# Fitting a nanobody to the helical face of TsaB

A helical surface that mixes small hydrophobic side chains with charged and polar ones poses a chemical problem: a binder has to cover the greasy parts without stranding polar groups away from water. Here that surface belonged to TsaB from Actinomycetota, the dimerization subunit of the tRNA threonylcarbamoyltransferase complex, and the binder was a nanobody. All structures and binding effects described here were computed, and none was measured.

Target sequence: MRVLGIDTASTRSSVCIGGADGPLVTASLGRHQQHGEFVTPAVSWCLDRAGLRLDDVDGVAVTVGPGLYTGLRVGLATAQVLAHVRGWPLVGRSSLEVLAQPLAEAPHGHRIWAVLDARRGELFWASYRAGPGGPEPLDTPRVGTIDELAEAVAGTGEPAVCVGDGATRHREDLLARGVHVASPWLAQPSAEALVELSLGAFTRGETTAPAELRPVYLREVDARIGWGQRAALHGGPGEGGPGQGGPGQAASPSTGEGAAS

Starting nanobody: QVQLQESGGGLVQAGGSLRLSCAASGTLDDVLLLGWYRQAPGKERELVASIILFGITDYADSVKGRFTISRDNAKNTVYLQMNSLKPEDTAVYYCAVIRLGFSPSSVLYSYWGQGTQVTVSS

Predicted structure:
């Protein structure tokens, strides 16, 4: 079984083709690129370097968030189109779960706090127990400040490690509070970890149709957007209510760039 | 904001050929899929040929080797060359474009032509 993995949830993008024997080929870029400037050619490059055609791939896995809105949409759209064209099963995984995966095989069962930078002074996080089947969720994903994260960590009363670019950004603060922070080399979700996490779901048929894939948005930014952001979302000169404008797309809410990151 | 118009359908005997054209008004840059779908009476619409991502072509098994999709960027037109036509190829053929959306609730937008009838007599 060969699975294509796509991650664009944070500032790094990555693509992996792998299976039960591990990754076959991986491509990554530490800078975001819009409209598949990286992801589209990376998929082709991975297929070419692996000597594979689309017919040789059995499914696609994608990170569904939380994450940086403009990047996240690229991976989601690419995975949906590929699954649609090929009739592939699709697996969506939490970006935070994927971020925790490299630490989940720790033999001591530490609580892993996956922490992504959500911009605007906020963080996305969730915690996991390390175990033989990968990270086991201990809570639901949250959005909040560094102080709220630190309070949540302290409130467990147990040893913890934080991983992710949000944790790396706040390394000195977390270390001063006695919280361990994993290497910045693990600070981004990876398509390899995504593929590894997803193999079991493909084997068990725990998959979704492309049209049923839903992104994860944790921040209530659209519901609490102030005057200036509301004007930008509707394209007016600073006035107006919510627009449902545009032919053929009456059901979609109108939103601006990056509102969910 | 993309309008699509199919042409080239008609009646043809089995074993014959047709070439469908899909003229686009508006840019086809940044599209994730340029495709031809078909819908026979009483059946669901199915994708038969597509150009995806940066130029990967893909075909349904039922048309592989007989159909060829191509694109002329100068004319902003997508073509479907259909050879060795069979009565089972009888359907309305639709041109479609799928591109990246900008809504948090939808990451894809699709645009569809009105369709062109292809009838293959036995």
């Amino acid at each position: 079984m060969r699975v294509l993995g796509i991650d664009t949830a944070s500032t790094r993008s990555s693509v992996c083709i792998g299976g039960a024997d591990g990754p076959l080929v991986t491509a990554s870029l530490g800078r975001h690129q819009q409209h598949g400037e990286f992801v589209t050619p990376a998929v082709s490059w991975c297929l070419d370097r692996a000597g594979l055609r689309l017919d040789d791939v059995d499914g696609v896995a994608v990170t569904v968030g939380p994450g940086l809105y403009t990047g996240l949409r690229v991976g989601l759209a690419t995975a949906q189109v590929l699954a649609h064209v090929r009739g592939w099963p699709l697996v969506g995984r939490s970006s935070l779960e994927v971020l925790a995966q490299p630490l989940a095989e720790a033999p001591h069962g530490h609580r892993i706090w996956a922490v992504l930078d959500a911009r605007r002074g906020e963080l996305f996080w969730a915690s996991y127990r390390a175990g033989p089947g990968g990270p086991e969720p201990l809570d639901t994903p949250r959005v909040g400040t560094i102080d709220e994260l630190a309070e949540a960590v302290a409130g467990t009363g147990e040893p913890a490690v934080c991983v992710g670019d949000g944790a790396t950004r706040h390394r000195e603060d977390l270390l001063a509070r006695g919280v361990h922070v994993a290497s910045p080399w693990l600070a981004q979700p990876s398509a390899e970890a995504l593929v590894e996490l997803s193999l079991g779901a493909f084997t068990r048929g725990e998959t979704t149709a492309p049209a049923e894939l839903r992104p994860v948005y944790l921040r209530e930014v659209d519901a609490r957007i102030g005057w200036g952001q509301r004007a930008a979302l509707h394209g007016g000169p600073g006035e107006g209510g919510p627009g449902q404008g545009g032919p053929g797309q009456a059901a979609s809410p109108s939103t601006g760039e990056g509102a969910a990151s | 904001q993309v309008q699509l118009q199919e042409s080239g359908g008609g009646l043809v005997q089995a074993g014959g050929s047709l070439r469908l054209s899909c003229a686009a008004s508006g840019t086809l840059d940044d599209v994730l899929l340029l495709g031809w779908y078909r819908q026979a009476p009483g059946k669901e619409r199915e994708l038969v040929a597509s150009i995806i991502l940066f130029g990967i072509t893909d075909y349904a098994d039922s048309v592989k080797g007989r159909f060829t999709i191509s694109r002329d960027n100068a004319k902003n037109t997508v073509y479907l060359q259909m050879n060795s036509l069979k009565p089972e190829d009888t359907a309305v053929y639709y041109c479609a474009v799928i591109r990246l959306g900008f809504s948090p609730s939808s990451v894809l937008y699709s645009y569809w032509g009105q369709g062109t009838q292809v009838t293959v007599s036995s």

Numbering runs sequentially along each chain and follows no antibody scheme. Mutations always refer to the nanobody, and each mutant was built on the best design so far.

## Leucines facing the Ala77 helix

The first mutant, L32I, changed a CDR1 leucine that rested against target Ala77 and Val81. It came out behind the starting design in the prediction. Isoleucine kept both partners, so the contacts did not explain the loss, although branching next to the backbone may have suited the loop less well.

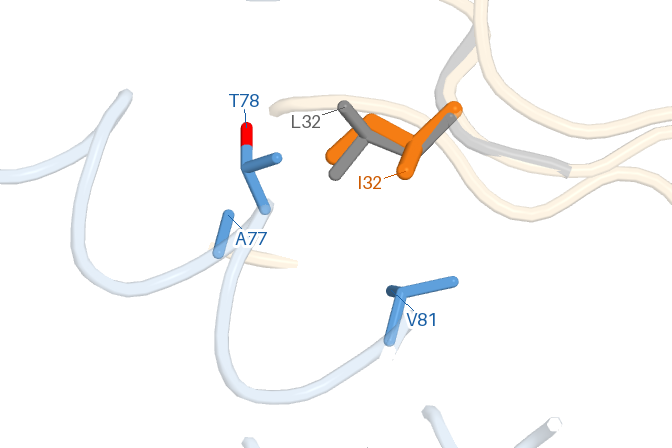
L32I near target Ala77, Thr78 and Val81, with the old binder laid onto the new pose, the old side chain gray, the new one orange and the target's residues blue. The close-ups each come from a single predicted structure, whose polar contacts are dashed; only those that persist from model to model count as bonds in the text.

L108I made the same exchange in CDR3, where the leucine lay against target Ala77, Gln80 and Val81. The prediction put it about level, and Leu108 stayed. Isoleucine held target Ala77 and traded the other partners for Ala232, perhaps a roughly even swap of buried surface.

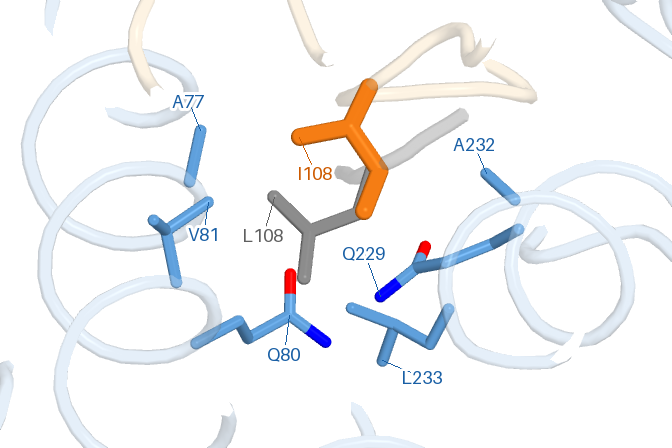
L108I among target Ala77, Gln80, Val81 and Ala232.

## Polar and flexible positions in the loops

D58Y/G101W altered two loops. In CDR2, Asp58 touched target Val85 and formed a salt bridge with Arg86, though it also sat near the like charge of target Asp55. In CDR3, the Gly101 backbone hydrogen-bonded to target Arg73. This mutant fell behind in the prediction. The nanobody settled differently, with Tyr58 still against target Val85 and Arg86 and Trp101 against Pro242. Both the salt bridge and the backbone bond were gone, and either loss could have mattered.

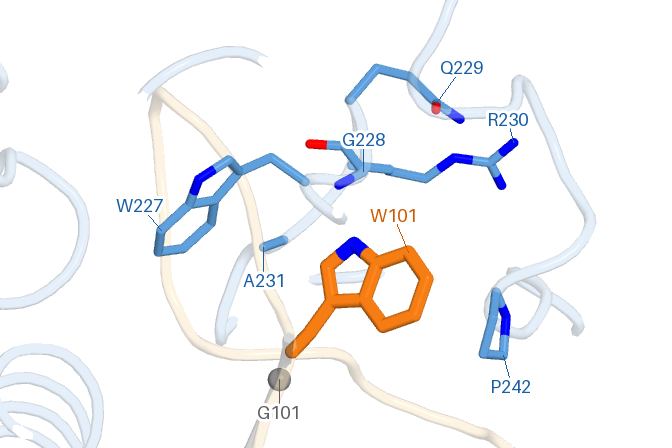
G101W beside target Trp227, Gln229 and Pro242.

D30H replaced a CDR1 aspartate that had no lasting contact with the target. It came out ahead in the prediction and became the best design so far. Histidine found no steady partner either, but the binding position moved. Removing a charge or changing the loop's shape may have helped indirectly, though no contact at this position accounted for the gain.

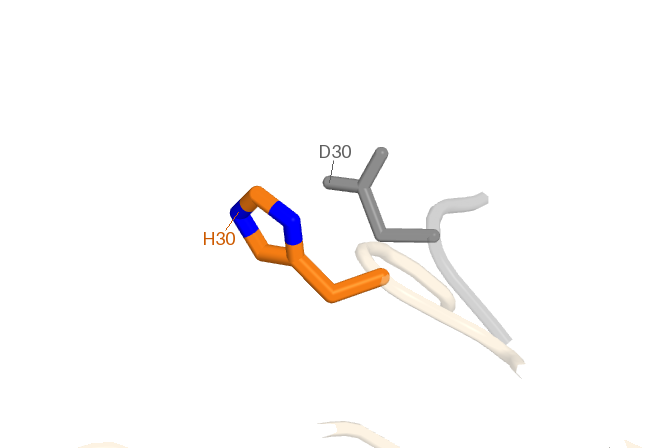
D30H, with the old binder laid onto the new pose and no target residue close enough to be drawn.

## Along CDR3

With His30 in place, S103D changed a serine whose backbone hydrogen-bonded to target Tyr69. The predicted result was essentially a tie, and serine was kept. Aspartate made the same bond, as might be expected of an interaction that does not use the side chain.

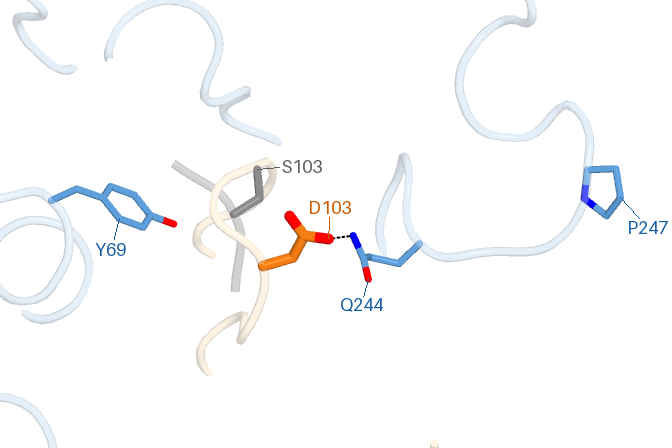
S103D near target Tyr69, Gln244 and Pro247.

L108V shortened the leucine that now touched target Ala77, Gln80, Val81 and Leu233. The prediction placed it behind. Valine reached only target Ala77, and the nanobody's Leu33 lost target Val85. Since isoleucine had been tolerated, the trouble was probably insufficient reach rather than branching.

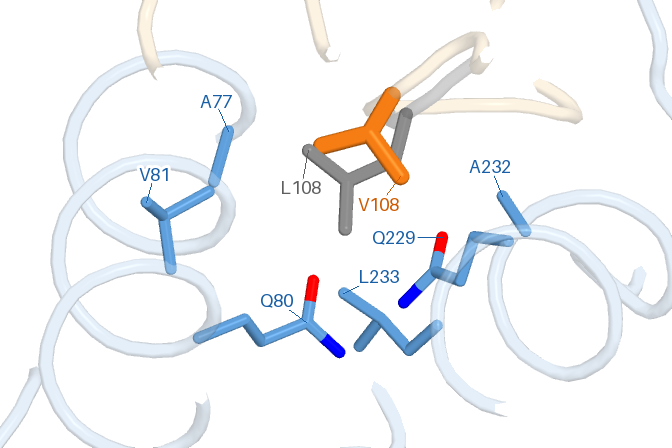
L108V among target Ala77, Gln80, Val81 and Leu233.

In I98E/P104H, the original isoleucine had leaned on target Leu233 and the proline on target Tyr69. The pair came out far behind in the prediction, and no reliable binding arrangement emerged. A carboxylate beside a leucine could have been costly, as could losing proline's rigidity, but the two effects could not be separated.

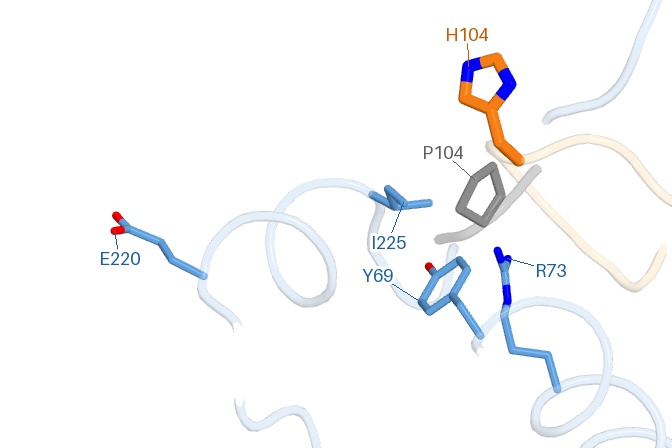
P104H near target Tyr69, Arg73, Glu220 and Ile225.

F102T removed a ring that only grazed target Tyr69 and Arg73. It neither gained nor lost appreciably in the prediction and was not carried forward. The nanobody repositioned, and the Thr102 backbone bonded to target Arg73 while Ile98 left target Leu233. The ring apparently contributed little, or these changes offset each other.

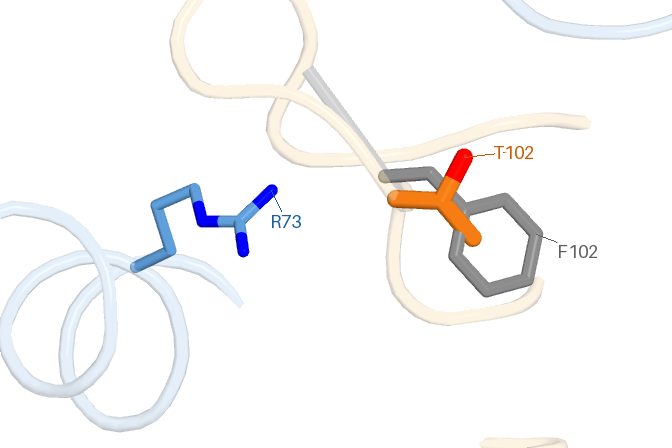
F102T beside target Arg73.

S103W/P104A changed both neighbors of target Tyr69, the serine that bonded to it through the backbone and the proline that lay against it. In the prediction, this mutant finished far behind. Both new residues merely brushed target Tyr69, with alanine also skimming Ile225 and Gly258, and the nanobody's Leu33 lost target Val85. Added bulk, added flexibility or both may have unseated the turn.

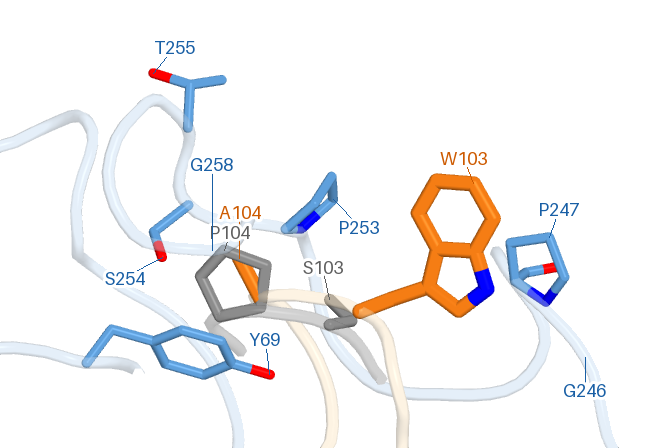
S103W/P104A near target Tyr69, Pro247 and Gly258.

## CDR1 and its neighbors around Val81

L32K/V107G replaced the leucine on target Ala77 and Val81, together with a CDR3 valine that met target Arg73, Ala77 and Gln229. It came out behind in the prediction. Lysine retained only target Val81, and glycine just skimmed target Gly226 and Trp227. In the rearranged complex, nanobody residues 103 and 104 gained backbone bonds to target Arg73, but Phe54 and Ile98 lost hydrophobic contacts. The new bonds seemingly could not make up for the weaker packing.

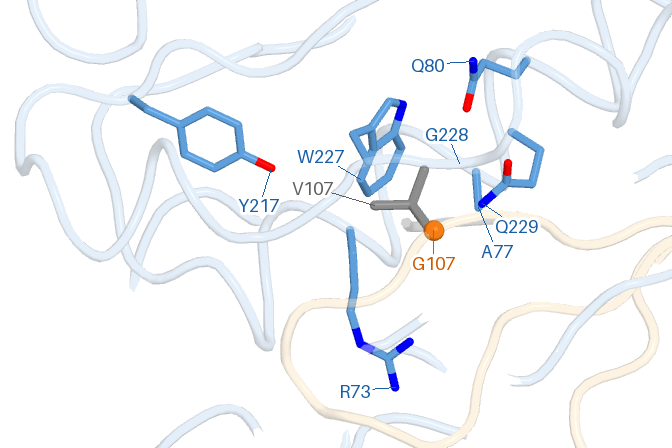
V107G near target Arg73, Ala77, Trp227 and Gln229.

L33R changed the CDR1 leucine that covered target Val81 and Val85. This single mutation left the design far behind in the prediction, without a dependable model of the complex. Valines offer a charged group no hydrogen bonds, so arginine probably could not recover the cost of leaving water.

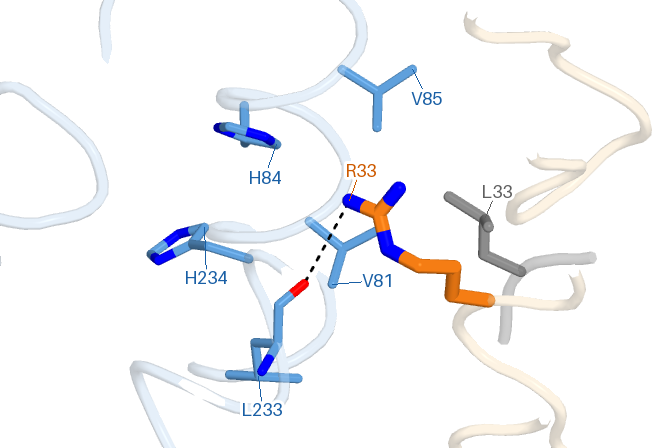
L33R beside target Val81, His84 and Val85.

L32G/S110K took away the side chain resting on target Ala77 and Val81 and lengthened a CDR3 serine that touched target Ala232. Again the mutant came out far behind in the prediction, with its placement uncertain. Glycine may have left a hollow, and lysine may have crowded a close approach, but neither was tested alone.

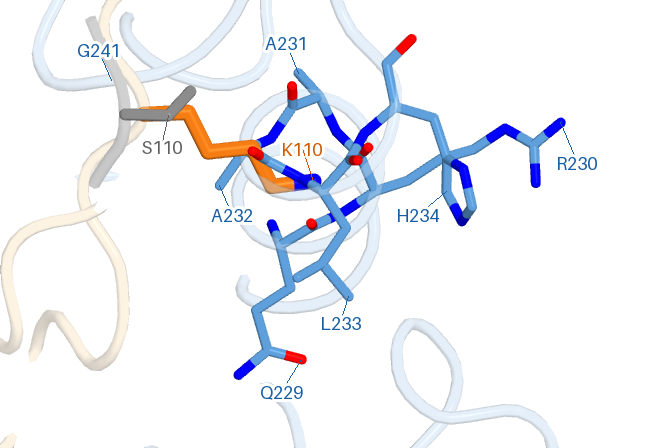
S110K near target Gln229, Ala232 and Leu233, with the mutant laid onto the earlier design's pose.

L33N/I56V paired a change to the leucine on target Val81 and Val85 with trimming of a CDR2 isoleucine in faint contact with target Ser44 and Leu54. The prediction put it far behind and yielded no trustworthy complex. As with arginine, a polar group at position 33 was a plausible cause, although I56V could have contributed.

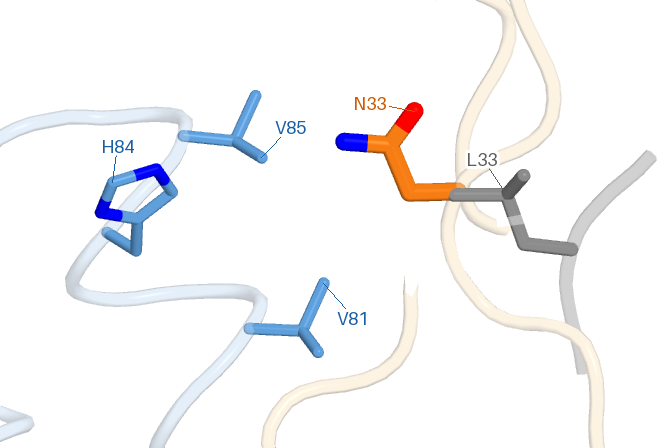
L33N beside target Val81, His84 and Val85.

## The flanks of the helix

S105N/V107L enlarged two CDR3 residues. The serine had lightly touched target Arg224 and Ile225, and the valine had sat against target Arg73, Ala77 and Gln229. This mutant came out ahead in the prediction, replacing D30H alone as the best design so far. Leucine kept valine's partners and added target Leu76, Gln80 and Trp227, while asparagine made only glancing contacts. The nanobody also moved, bringing Ser110 and Trp112 against target Gly240 and Gly241 and giving up the Ser103 bond to target Tyr69. Fuller packing by leucine was a likely explanation, but the gain belonged to the pair.

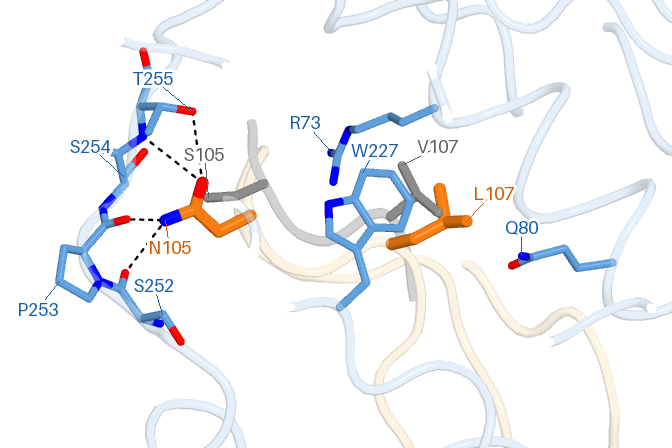
S105N/V107L near target Arg73, Gln80, Trp227 and Ser254.

On that new background, I98R/S106K replaced the isoleucine against target Leu233 and a serine that grazed target Arg73 and Glu239. It slipped behind in the prediction. Arg98 hydrogen-bonded to target His84, whereas Lys106 found no stable partner. The nanobody's altered position gained a salt bridge from Lys64 to target Asp55, but Leu107 lost target Gln229 and Leu108 lost target Leu233. The polar gains apparently did not repay the lost packing.

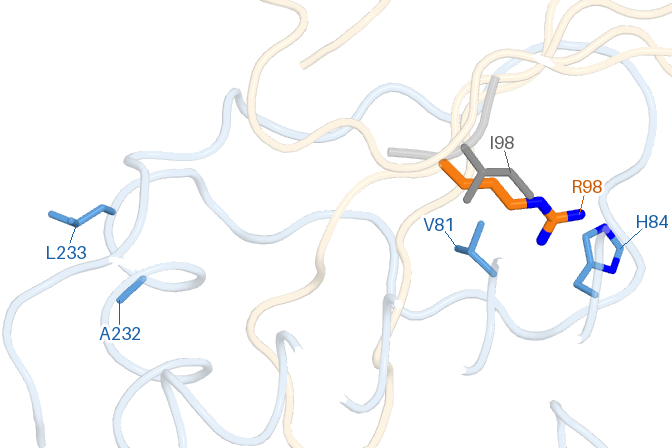
I98R near target Val81, His84, Ala232 and Leu233.

L33F/F54G enlarged the leucine on target Val81 and removed a CDR2 ring that lay over target Thr40 and Pro41. The predicted outcome was far behind the best design so far. Phe33 met target Val85 instead, and Gly54 scarcely reached target Thr40. As the nanobody moved, its Tyr37 lost a hydrogen bond to target His84, and its Leu47 and Asp58 lost target Val85. Crowding at position 33, the missing ring or both could have been responsible.

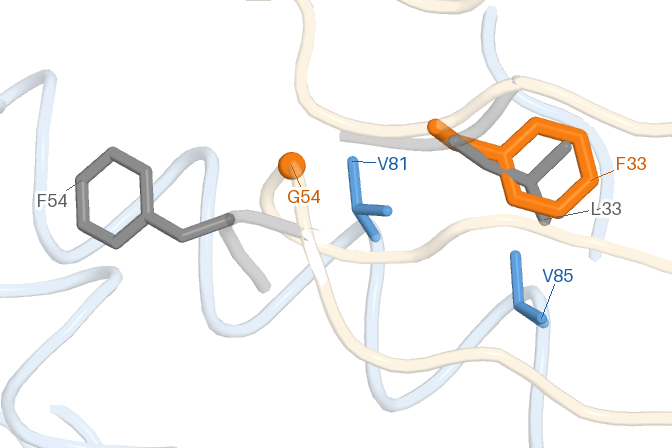
L33F/F54G, with the old binder laid onto the new pose and target Val81 and Val85 drawn.

## The whole interface

The best design overall carried D30H/S105N/V107L. It came out far ahead of the starting nanobody in the prediction, with a confidently modelled interface.

Final nanobody: QVQLQESGGGLVQAGGSLRLSCAASGTLDHVLLLGWYRQAPGKERELVASIILFGITDYADSVKGRFTISRDNAKNTVYLQMNSLKPEDTAVYYCAVIRLGFSPNSLLYSYWGQGTQVTVSS

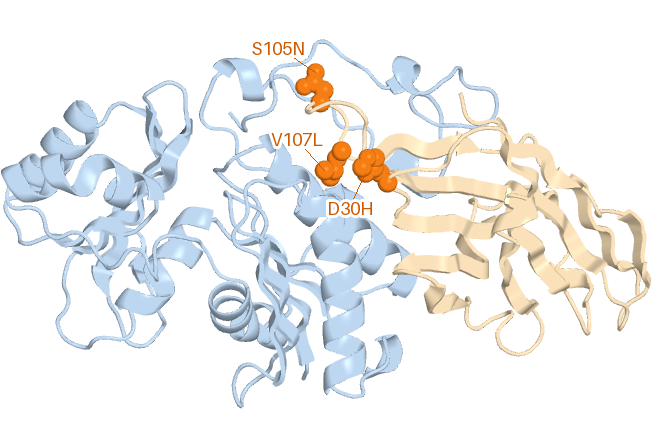
The whole final complex, with the target pale blue, the binder pale orange and the side chains that differ from the start as orange spheres.

The predictions favored aliphatic side chains fitted closely to target Ala77, Val81 and their neighbors. Leucine was preferred at nanobody positions 32 and 33, position 108 needed the bulk of leucine or isoleucine, and Leu107, alongside Asn105, bridged the helix and target Trp227. Around this core, the favored design kept Ile98 on target Leu233, Pro104 on target Tyr69, and Leu53 and Phe54 around target Thr40, although mutations at 98, 104 and 54 came only in pairs and position 53 was never varied.

Polar contacts framed that patch, with nanobody Tyr37 bonded to target His84, Asp58 to target Arg86, and the Gly101 backbone to target Arg73. Position 102 tolerated threonine and 103 tolerated aspartate, while histidine was preferred to aspartate at 30 without any steady contact. Above all, the predictions argued against putting charge on the hydrophobic patch, shortening the side chains that cover it, or trading their packing for extra polar bonds.